The site examined on this bacterial MerR family transcriptional regulator posed a mixed chemical problem. Aromatic and aliphatic side chains lay among acidic and basic ones, on a surface formed by helices and a lysine-rich N-terminal loop. A binder, here a nanobody (VHH), had to cover the nonpolar groups without stranding nearby charges away from water. All structures were computed, and calculation rather than experiment decided whether a change strengthened binding, weakened it or left it alone.

Target sequence: MKKYFTIGETAALLGVSTQTLRFYDKKSILKPGYTDNENGYRYYTFEQFHYIDRIKYLQKMNMSLSDIKTIMESGDKIN

Starting nanobody sequence: QVQLQESGGGLVQPGGSLRLSCAASGSVSNIRLRGWYRQAPGKQREPVAISTSDGGAQYAEPVKGRFTISRDNAQNKVYLQMNSLKPEDTAVYYCWLLLSSSSKASWGQGTQVTVSS

Structure prediction before any mutation:
């Protein structure tokens, strides 16, 4: 049973670029659910799709990346 | 190009059931991923269910055990069986799919589901 989705599949579904997802990882806004130990490829979980949509929405509302990171780090109760 | 049309939404009482259907038309080829999203009034959209070409399925925690995604590859249809419906399931439900040949998912226009006594 597929538990993880490639960065390409995730980007294609959510309407973002793979560069955006790599950027979220680099800035510690959202880390991949799994990173392959051998080749460094990023994989995302089904549960993370909602968080990616939330980050997109907050950016669209002109929230700064530092504020977004703070909100994502404050925990799972963001509406 | 692929176009998606949802059907099967409506008004149902708590504890009831609905079966959503999604018909894919146009240049439908191998489907890599398919699924359902929903958006309740005043809320951000959220994933509901996903099915992969290998037959795996995953569900959002609030719907596990109550919803079942399935498909008919011959007719290019995706289904969502929704049982034991609750008022919090009230939302517009969107079908989506990702073809193996595409870099962007295709989305339907949505079908309304309302769970209310």
């Amino acid at each position: 049973m597929k538990k993880y989705f490639t960065i390409g599949e995730t980007a294609a579904l959510l309407g973002v670029s793979t560069q955006t997802l790599r950027f979220y990882d680099k800035k510690s806004i959202l880390k991949p659910g799994y990173t392959d130990n051998e080749n460094g490829y990023r994989y995302y979980t089904f549960e993370q799709f909602h968080y990616i949509d939330r980050i997109k929405y907050l950016q669209k509302m002109n929230m700064s990346l530092s504020d977004i990171k703070t909100i994502m780090e404050s925990g799972d109760k963001i509406n | 190009q692929v176009q998606l049309q949802e059907s099967g939404g409506g008004l149902v009482q708590p504890g009831g059931s609905l079966r959503l259907s999604c018909a894919a038309s146009g240049s439908v080829s191998n489907i890599r991923l398919r699924g359902w999203y929903r958006q309740a009034p005043g809320k951000q959209r959220e994933p509901v269910a996903i099915s992969t070409s290998d037959g795996g399925a995953q569900y959002a925690e609030p719907v596990k055990g109550r919803f079942t995604i399935s498909r008919d590859n011959a007719q290019n249809k995706v289904y969502l069986q929704m049982n034991s419906l609750k008022p919090e399931d009230t939302a517009v439900y969107y079908c989506w799919l990702l073809l193996s040949s595409s870099s962007k998912a295709s989305w339907g226009q949505g079908t309304q589901v309302t769970v209310s006594s």

Residues are numbered sequentially along each chain, not by an antibody scheme. In the starting model, the nanobody's CDR1 and CDR2 loops lay over target Phe5, Glu9 and Phe46, while CDR3 covered target Ala12 and Leu13. The framework reached target His50, Asp53 and Arg54. Each mutant carried swaps in the nanobody and was compared with the baseline, the best design up to that point.

## Mutant 1

Arg32Lys/Ser103Trp made predicted binding much weaker. In the baseline, Arg32 of CDR1 had formed a salt bridge with target Glu9, and Ser103 of CDR3 had grazed target Ala12. The mutant yielded no reliable bound model. Lysine preserves the positive charge, whereas tryptophan adds considerable bulk, so the latter was the more drastic swap, although their effects were not separated.

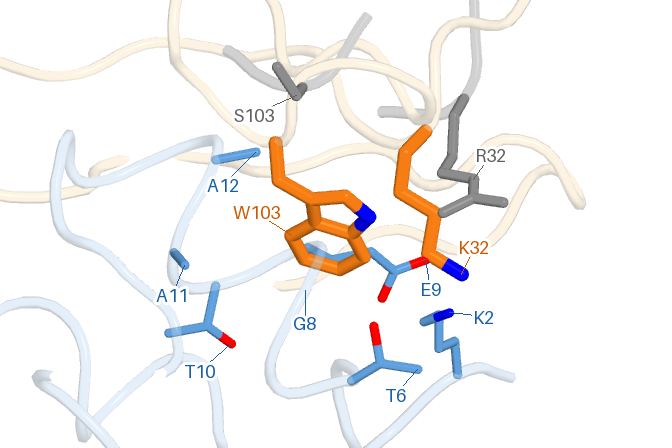
Arg32Lys/Ser103Trp laid onto the baseline pose near target Glu9 and Ala12, with old side chains in gray, new ones in orange and target residues in blue. Dashes in these pictures mark polar contacts in a single prediction; the text counts only contacts that most of the models share.

## Mutant 2

Thr52Arg/Lys104Arg was computed to be favorable and became the baseline. Thr52 in CDR2 had simply rested against target Lys2. Arg52 packed on target Phe5, hydrogen-bonded to the backbone of target Tyr4 and formed a salt bridge with target Glu9. Its long chain and guanidinium tip seemed well suited to a spot combining a ring, exposed backbone and an acid. Position 104 in CDR3 only brushed target Ala12 before and after, so the contacts pointed to Arg52 without isolating it.

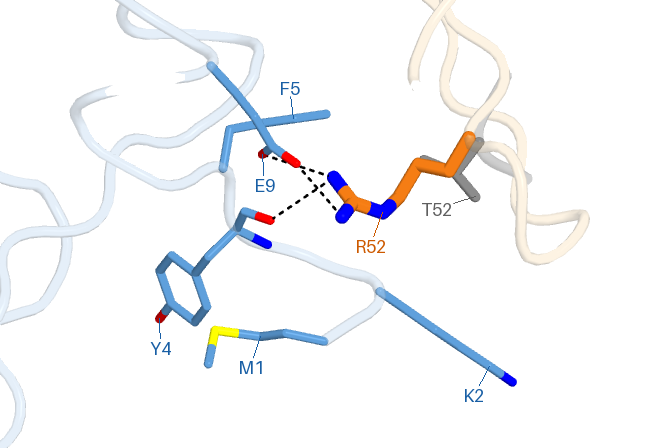
Thr52Arg beside target Lys2, Tyr4, Phe5 and Glu9.

## Mutant 3

With Leu33Met/Leu98His, predicted binding was far weaker. Leu33 in CDR1 had packed against target Phe5 and Glu9, and Leu98 in CDR3 against target Ala12. Methionine is more flexible than leucine and histidine more polar, so either could have loosened this packing. The mutant could not be placed on the target with confidence.

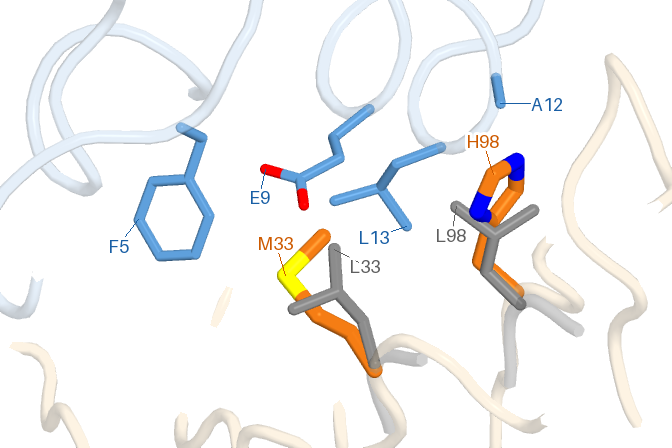
Leu33Met/Leu98His laid onto the baseline pose near target Phe5, Glu9, Ala12 and Leu13.

## Mutant 4

Tyr59Asn/Ser103Gly was computed to be strongly unfavorable. Tyr59 in CDR2 had made only marginal contact with target Phe46, as had Ser103 with target Ala12, yet no dependable complex emerged. Such light contacts did not explain the loss. Removing a ring or making CDR3 more flexible may have disturbed the nanobody's own shape.

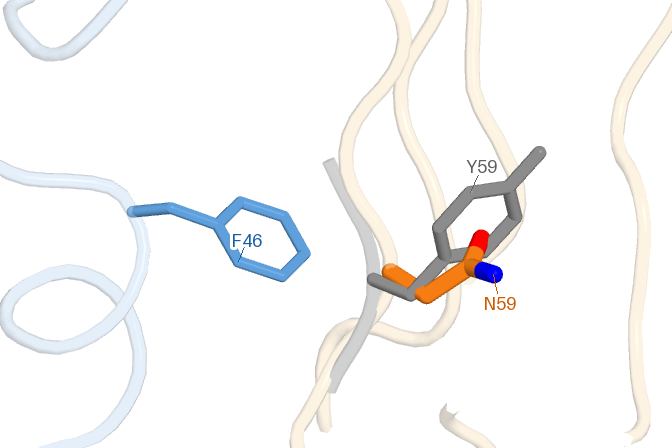
Tyr59Asn laid onto the baseline pose near target Phe46.

## Mutant 5

Predicted binding was much weaker for Tyr59Ile/Ala105Ser. Ala105 in CDR3 had packed on target Leu13 and shared a backbone-to-backbone hydrogen bond with target Ala12. Serine could in principle keep that bond but would bring a hydroxyl to a nonpolar contact. Isoleucine, meanwhile, removed the ring bordering target Phe46. With no trustworthy pose, neither explanation could be checked.

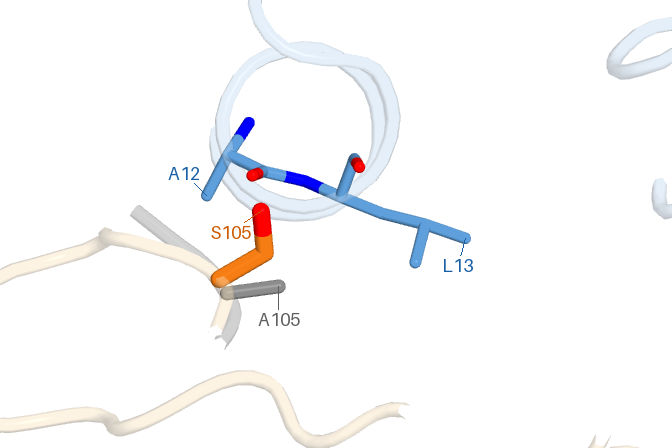
Ala105Ser laid onto the baseline pose near target Ala12 and Leu13.

## Mutant 6

Ser103Tyr/Ala105Val also proved highly unfavorable in the calculation. Both swaps enlarged small CDR3 residues next to target Ala12, and the binding mode became uncertain. A backbone hydrogen bond like that of Ala105 requires the chains to approach closely, which may have left little room for a branched valine or a nearby tyrosine.

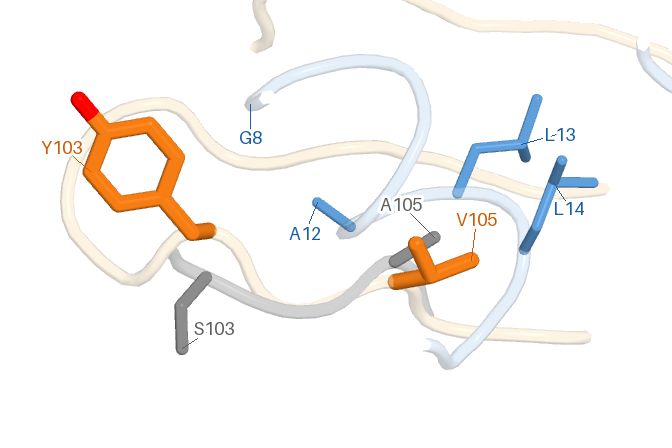
Ser103Tyr/Ala105Val laid onto the baseline pose near target Gly8, Ala12, Leu13 and Leu14.

## Mutant 7

Leu33Ile/Ile50Leu gave weaker predicted binding. Ile33 kept the contacts with target Phe5 and Glu9 and added target Leu13, while Leu50 in CDR2 kept target Phe5 and Phe46 and added target Phe49. Elsewhere, nanobody Trp96 reached target Phe49 and nanobody Leu98 reached target Leu13, but framework Trp107 lost its contact with that leucine. Moving the branch points evidently rearranged the hydrophobic patch, and touching more residues did not amount to a better fit.

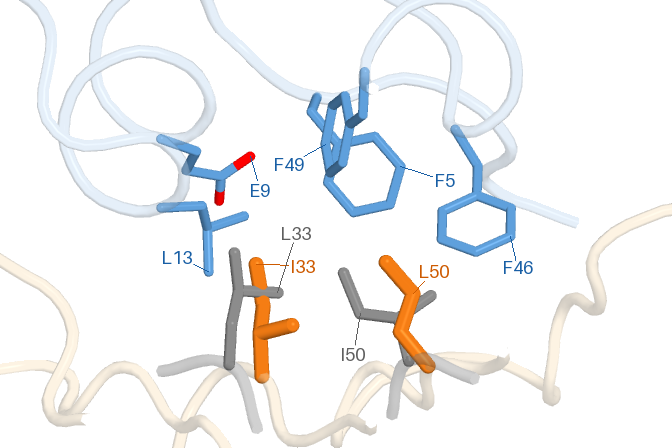
Leu33Ile/Ile50Leu among target Phe5, Glu9, Leu13, Phe46 and Phe49.

## Mutant 8

For Tyr59Leu/Leu98Phe, the computed effect was sharply unfavorable. No convincing bound arrangement was found. Phenylalanine may have fitted poorly where Leu98 had met target Ala12, but the mutant also lost Tyr59 from beside target Phe46. Every replacement of that tyrosine had accompanied a large loss, though always with another swap present.

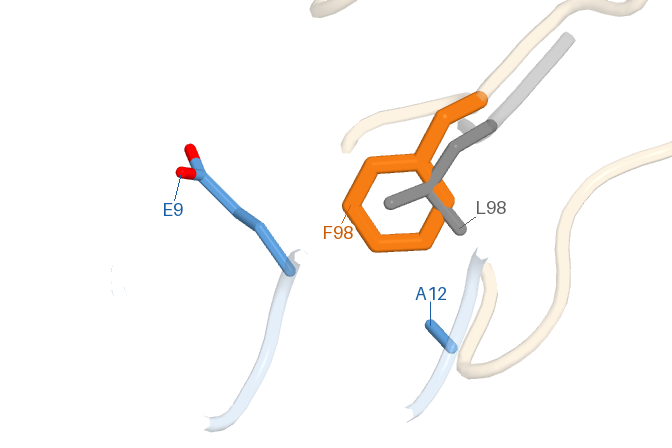
Leu98Phe near target Glu9 and Ala12.

## Mutant 9

Gly56Trp/Gln58Glu made predicted binding stronger, and both CDR2 swaps were carried forward. Gly56 had made no consistent contact, whereas Trp56 packed against target Lys2, Lys3 and Phe5. An indole offers a broad face to lysine methylene groups and to other rings, which plausibly suited this loop. Gln58 had touched target Phe5 and Phe46, and Glu58 retained only the latter. Its negative charge may have complemented the basic loop, but no salt bridge appeared.

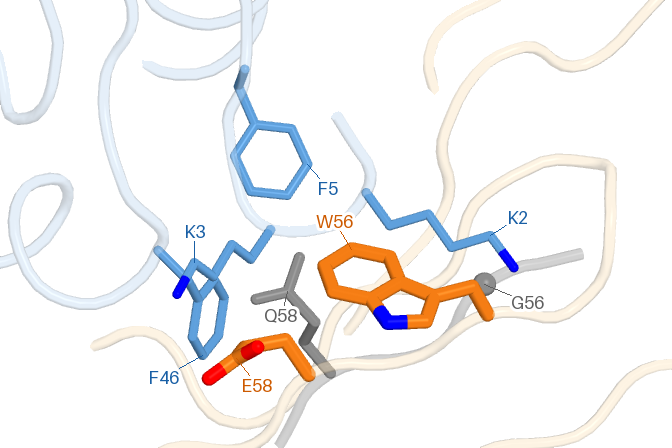
Gly56Trp/Gln58Glu beside target Lys2, Lys3, Phe5 and Phe46.

## Mutant 10

Ser53Ala/Ser103Thr was computed to be favorable and replaced the baseline. Neither serine nor alanine at CDR2 position 53 made steady contact with the target, and Thr103 skimmed target Ala12 much as serine had. The contacts did not account for the gain; an effect on loop conformation was one possibility.

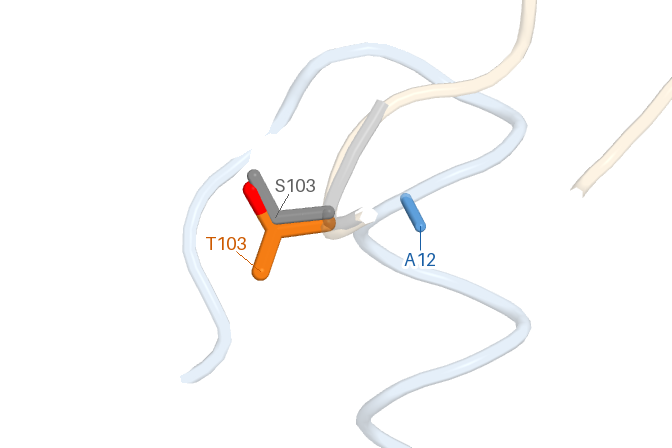
Ser103Thr beside target Ala12.

## Mutant 11

Val28Ile/Arg32Lys left predicted binding essentially unchanged, and the baseline was kept. CDR1 position 28 stayed clear of the target. Arg32 in this baseline packed on target Glu9 without a salt bridge; Lys32 kept the packing and formed one, with no net benefit. Tolerance of lysine here cast suspicion on Ser103Trp in mutant 1, although the backgrounds differed.

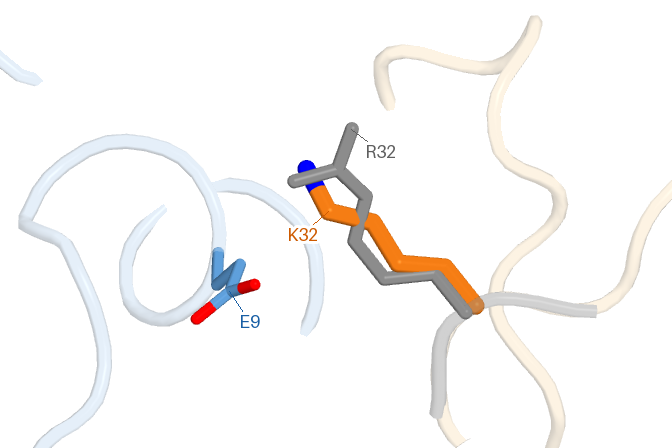
Arg32Lys beside target Glu9.

## Mutant 12

Predicted binding became far weaker with Trp96Asp/Thr103Leu. Trp96 in CDR3 had packed against target Leu13, and aspartate replaced that large nonpolar surface with a small charged group that is costly to bury. Leucine also added bulk where Thr103 had grazed target Ala12. Either swap could have contributed, and no reliable complex was obtained.

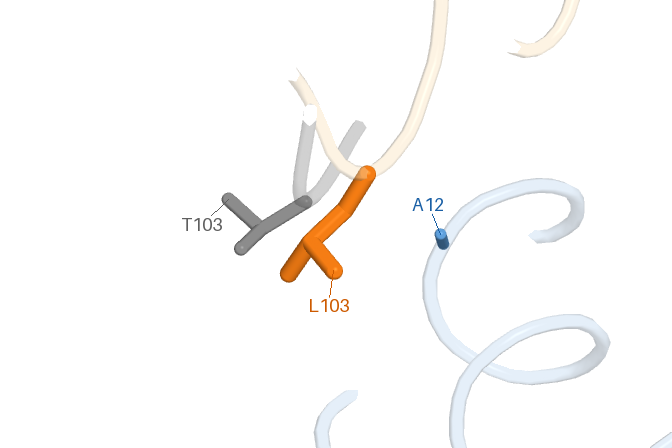
Thr103Leu laid onto the baseline pose near target Ala12.

## Mutant 13

Arg32Lys/Thr103Ser was computed to be roughly neutral and was not adopted. Lys32 again formed a salt bridge with target Glu9, and Ser103 kept the glancing contact with target Ala12. Together with mutant 11, this suggested that serine and threonine were nearly interchangeable at 103, and that the gain in mutant 10 may have owed more to Ala53.

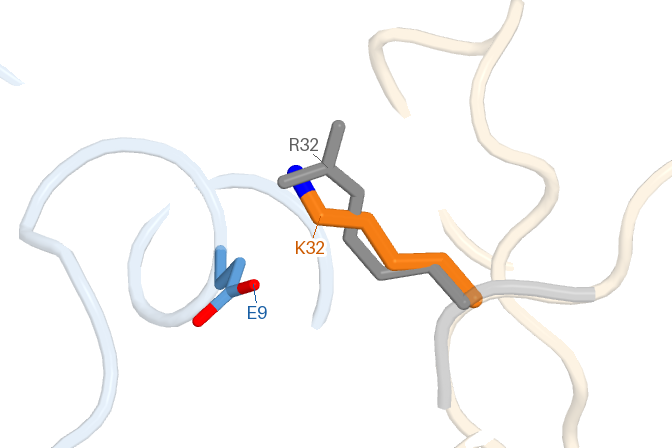
Arg32Lys next to target Glu9.

## Mutant 14

Leu33Arg/Thr103Asn produced much weaker predicted binding. Although arginine might have paired with target Glu9, it put a charge where Leu33 had also covered target Phe5, and nanobody Arg32 and Arg52 already attended that glutamate. Asparagine changed the shape of the residue bordering target Ala12. The pose was too uncertain to assign the loss.

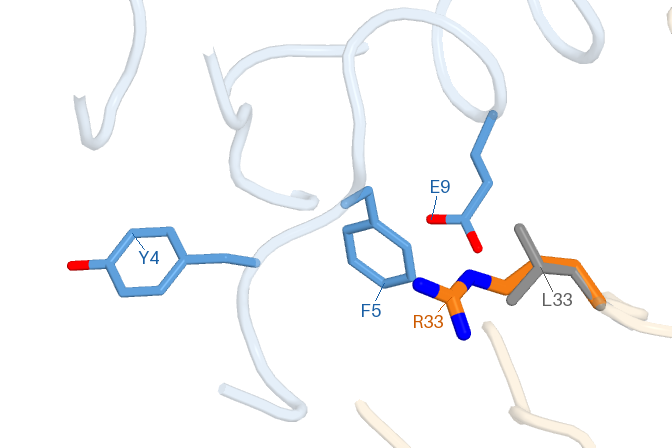
Leu33Arg laid onto the baseline pose near target Tyr4, Phe5 and Glu9.

## Mutant 15

The calculation found Arg52Asp/Trp56Ser unfavorable. Arg52 had hydrogen-bonded to the backbone of target Lys2 and Tyr4, packed on target Lys2 and Phe5, and paired with target Glu9. Trp56 had covered target Lys2 and Lys3. Neither short replacement held a steady contact. Nanobody Asp54 also lost its salt bridge to target Lys2, and nanobody Glu58 came near the like-charged target Glu47. CDR2 appeared to have released the N-terminal loop.

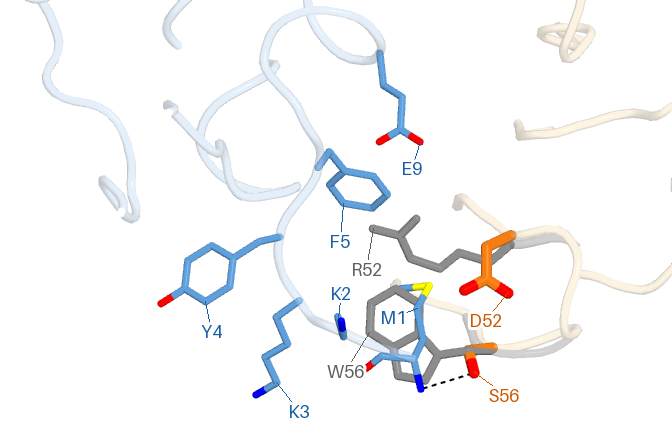
Arg52Asp/Trp56Ser near target Lys2, Lys3, Tyr4, Phe5 and Glu9.

## Mutant 16

With Asp54Ser/Arg104Glu, predicted binding was weaker. Serine at CDR2 position 54 abolished the salt bridge to target Lys2, and nanobody Arg52 stopped packing on that lysine, suggesting that Asp54 had helped to position it. Arg104 had brushed target Ala12 and Gly15, whereas Glu104 brushed only the alanine. The lost salt bridge was the clearer explanation, but the charge reversal could also have mattered.

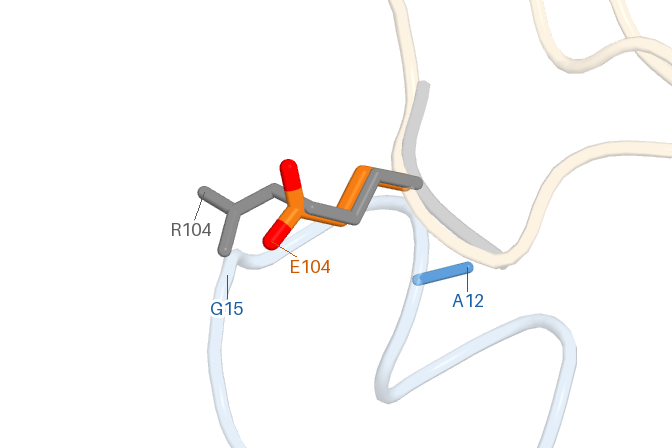
Arg104Glu near target Ala12 and Gly15.

## Mutant 17

Leu33Val/Trp56Glu was computed to be very unfavorable. The shorter Val33 kept target Phe5 but exchanged target Glu9 for Leu13. Glu56 packed only on target Lys3, forming no salt bridge despite its charge. Target Lys2 lost its contacts with nanobody Arg52 and Asp54 as well as with position 56. New hydrogen bonds from nanobody Glu58 and Trp96 to the backbone of target Lys3 and Leu13, respectively, did not compensate, nor did Trp96 packing on target Phe49.

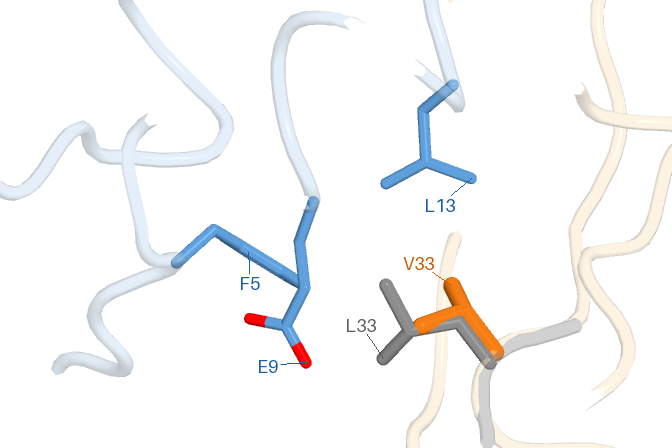
Leu33Val beside target Phe5, Glu9 and Leu13.

## Mutant 18

Leu33Ala/Trp56Arg left predicted binding far weaker, and the baseline stood. Alanine removed most of the side chain that had covered target Phe5 and Glu9. Arginine brought a positive charge to where Trp56 had lain against target Lys2 and Lys3. Lost packing and repulsion were both plausible, but no credible pose was available to distinguish them.

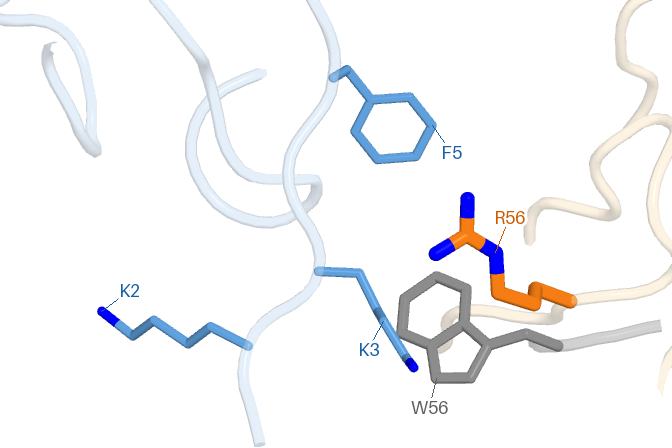
Trp56Arg laid onto the baseline pose near target Lys2, Lys3 and Phe5.

## Final design

The best design overall was mutant 10, which carried Thr52Arg/Ser53Ala/Gly56Trp/Gln58Glu/Ser103Thr/Lys104Arg. Its interface was modelled with confidence, and its predicted binding was much stronger than that of the starting nanobody.

Final nanobody sequence: QVQLQESGGGLVQPGGSLRLSCAASGSVSNIRLRGWYRQAPGKQREPVAISRADGWAEYAEPVKGRFTISRDNAQNKVYLQMNSLKPEDTAVYYCWLLLSSSTRASWGQGTQVTVSS

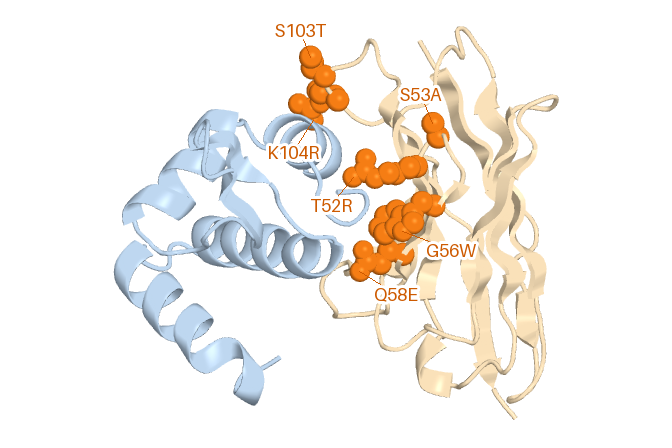
The whole final complex, with the target in pale blue, the nanobody in pale orange and side chains that differ from the start as orange spheres.

## What the target wants from a binder

The predictions favored a CDR2 that engaged the target's N-terminal loop in complementary ways: a long, positive hydrogen-bond donor at 52 for the backbone and target Glu9, an acid at 54 for target Lys2, and a broad aromatic at 56 for the lysine side chains. Nanobody Leu33, Ile50, Trp96, Leu98, Ala105 and Trp107 supplied nonpolar packing across target Phe5, Ala12, Leu13 and Phe46. Arginine or lysine served at 32, and serine or threonine at 103. In the framework, which was not varied, Tyr37 and Arg45 bonded to target Asp53, Gln44 bonded to target Arg54, and Pro47 packed on target Phe46 and His50.

Because swaps came in pairs, individual preferences remained inferences. The predictions argued against replacing Leu33 or Tyr59, reshaping the hydrophobic patch or adding polar groups to it, placing bulk at 103 or 105, and giving up the CDR2 contacts with target Lys2.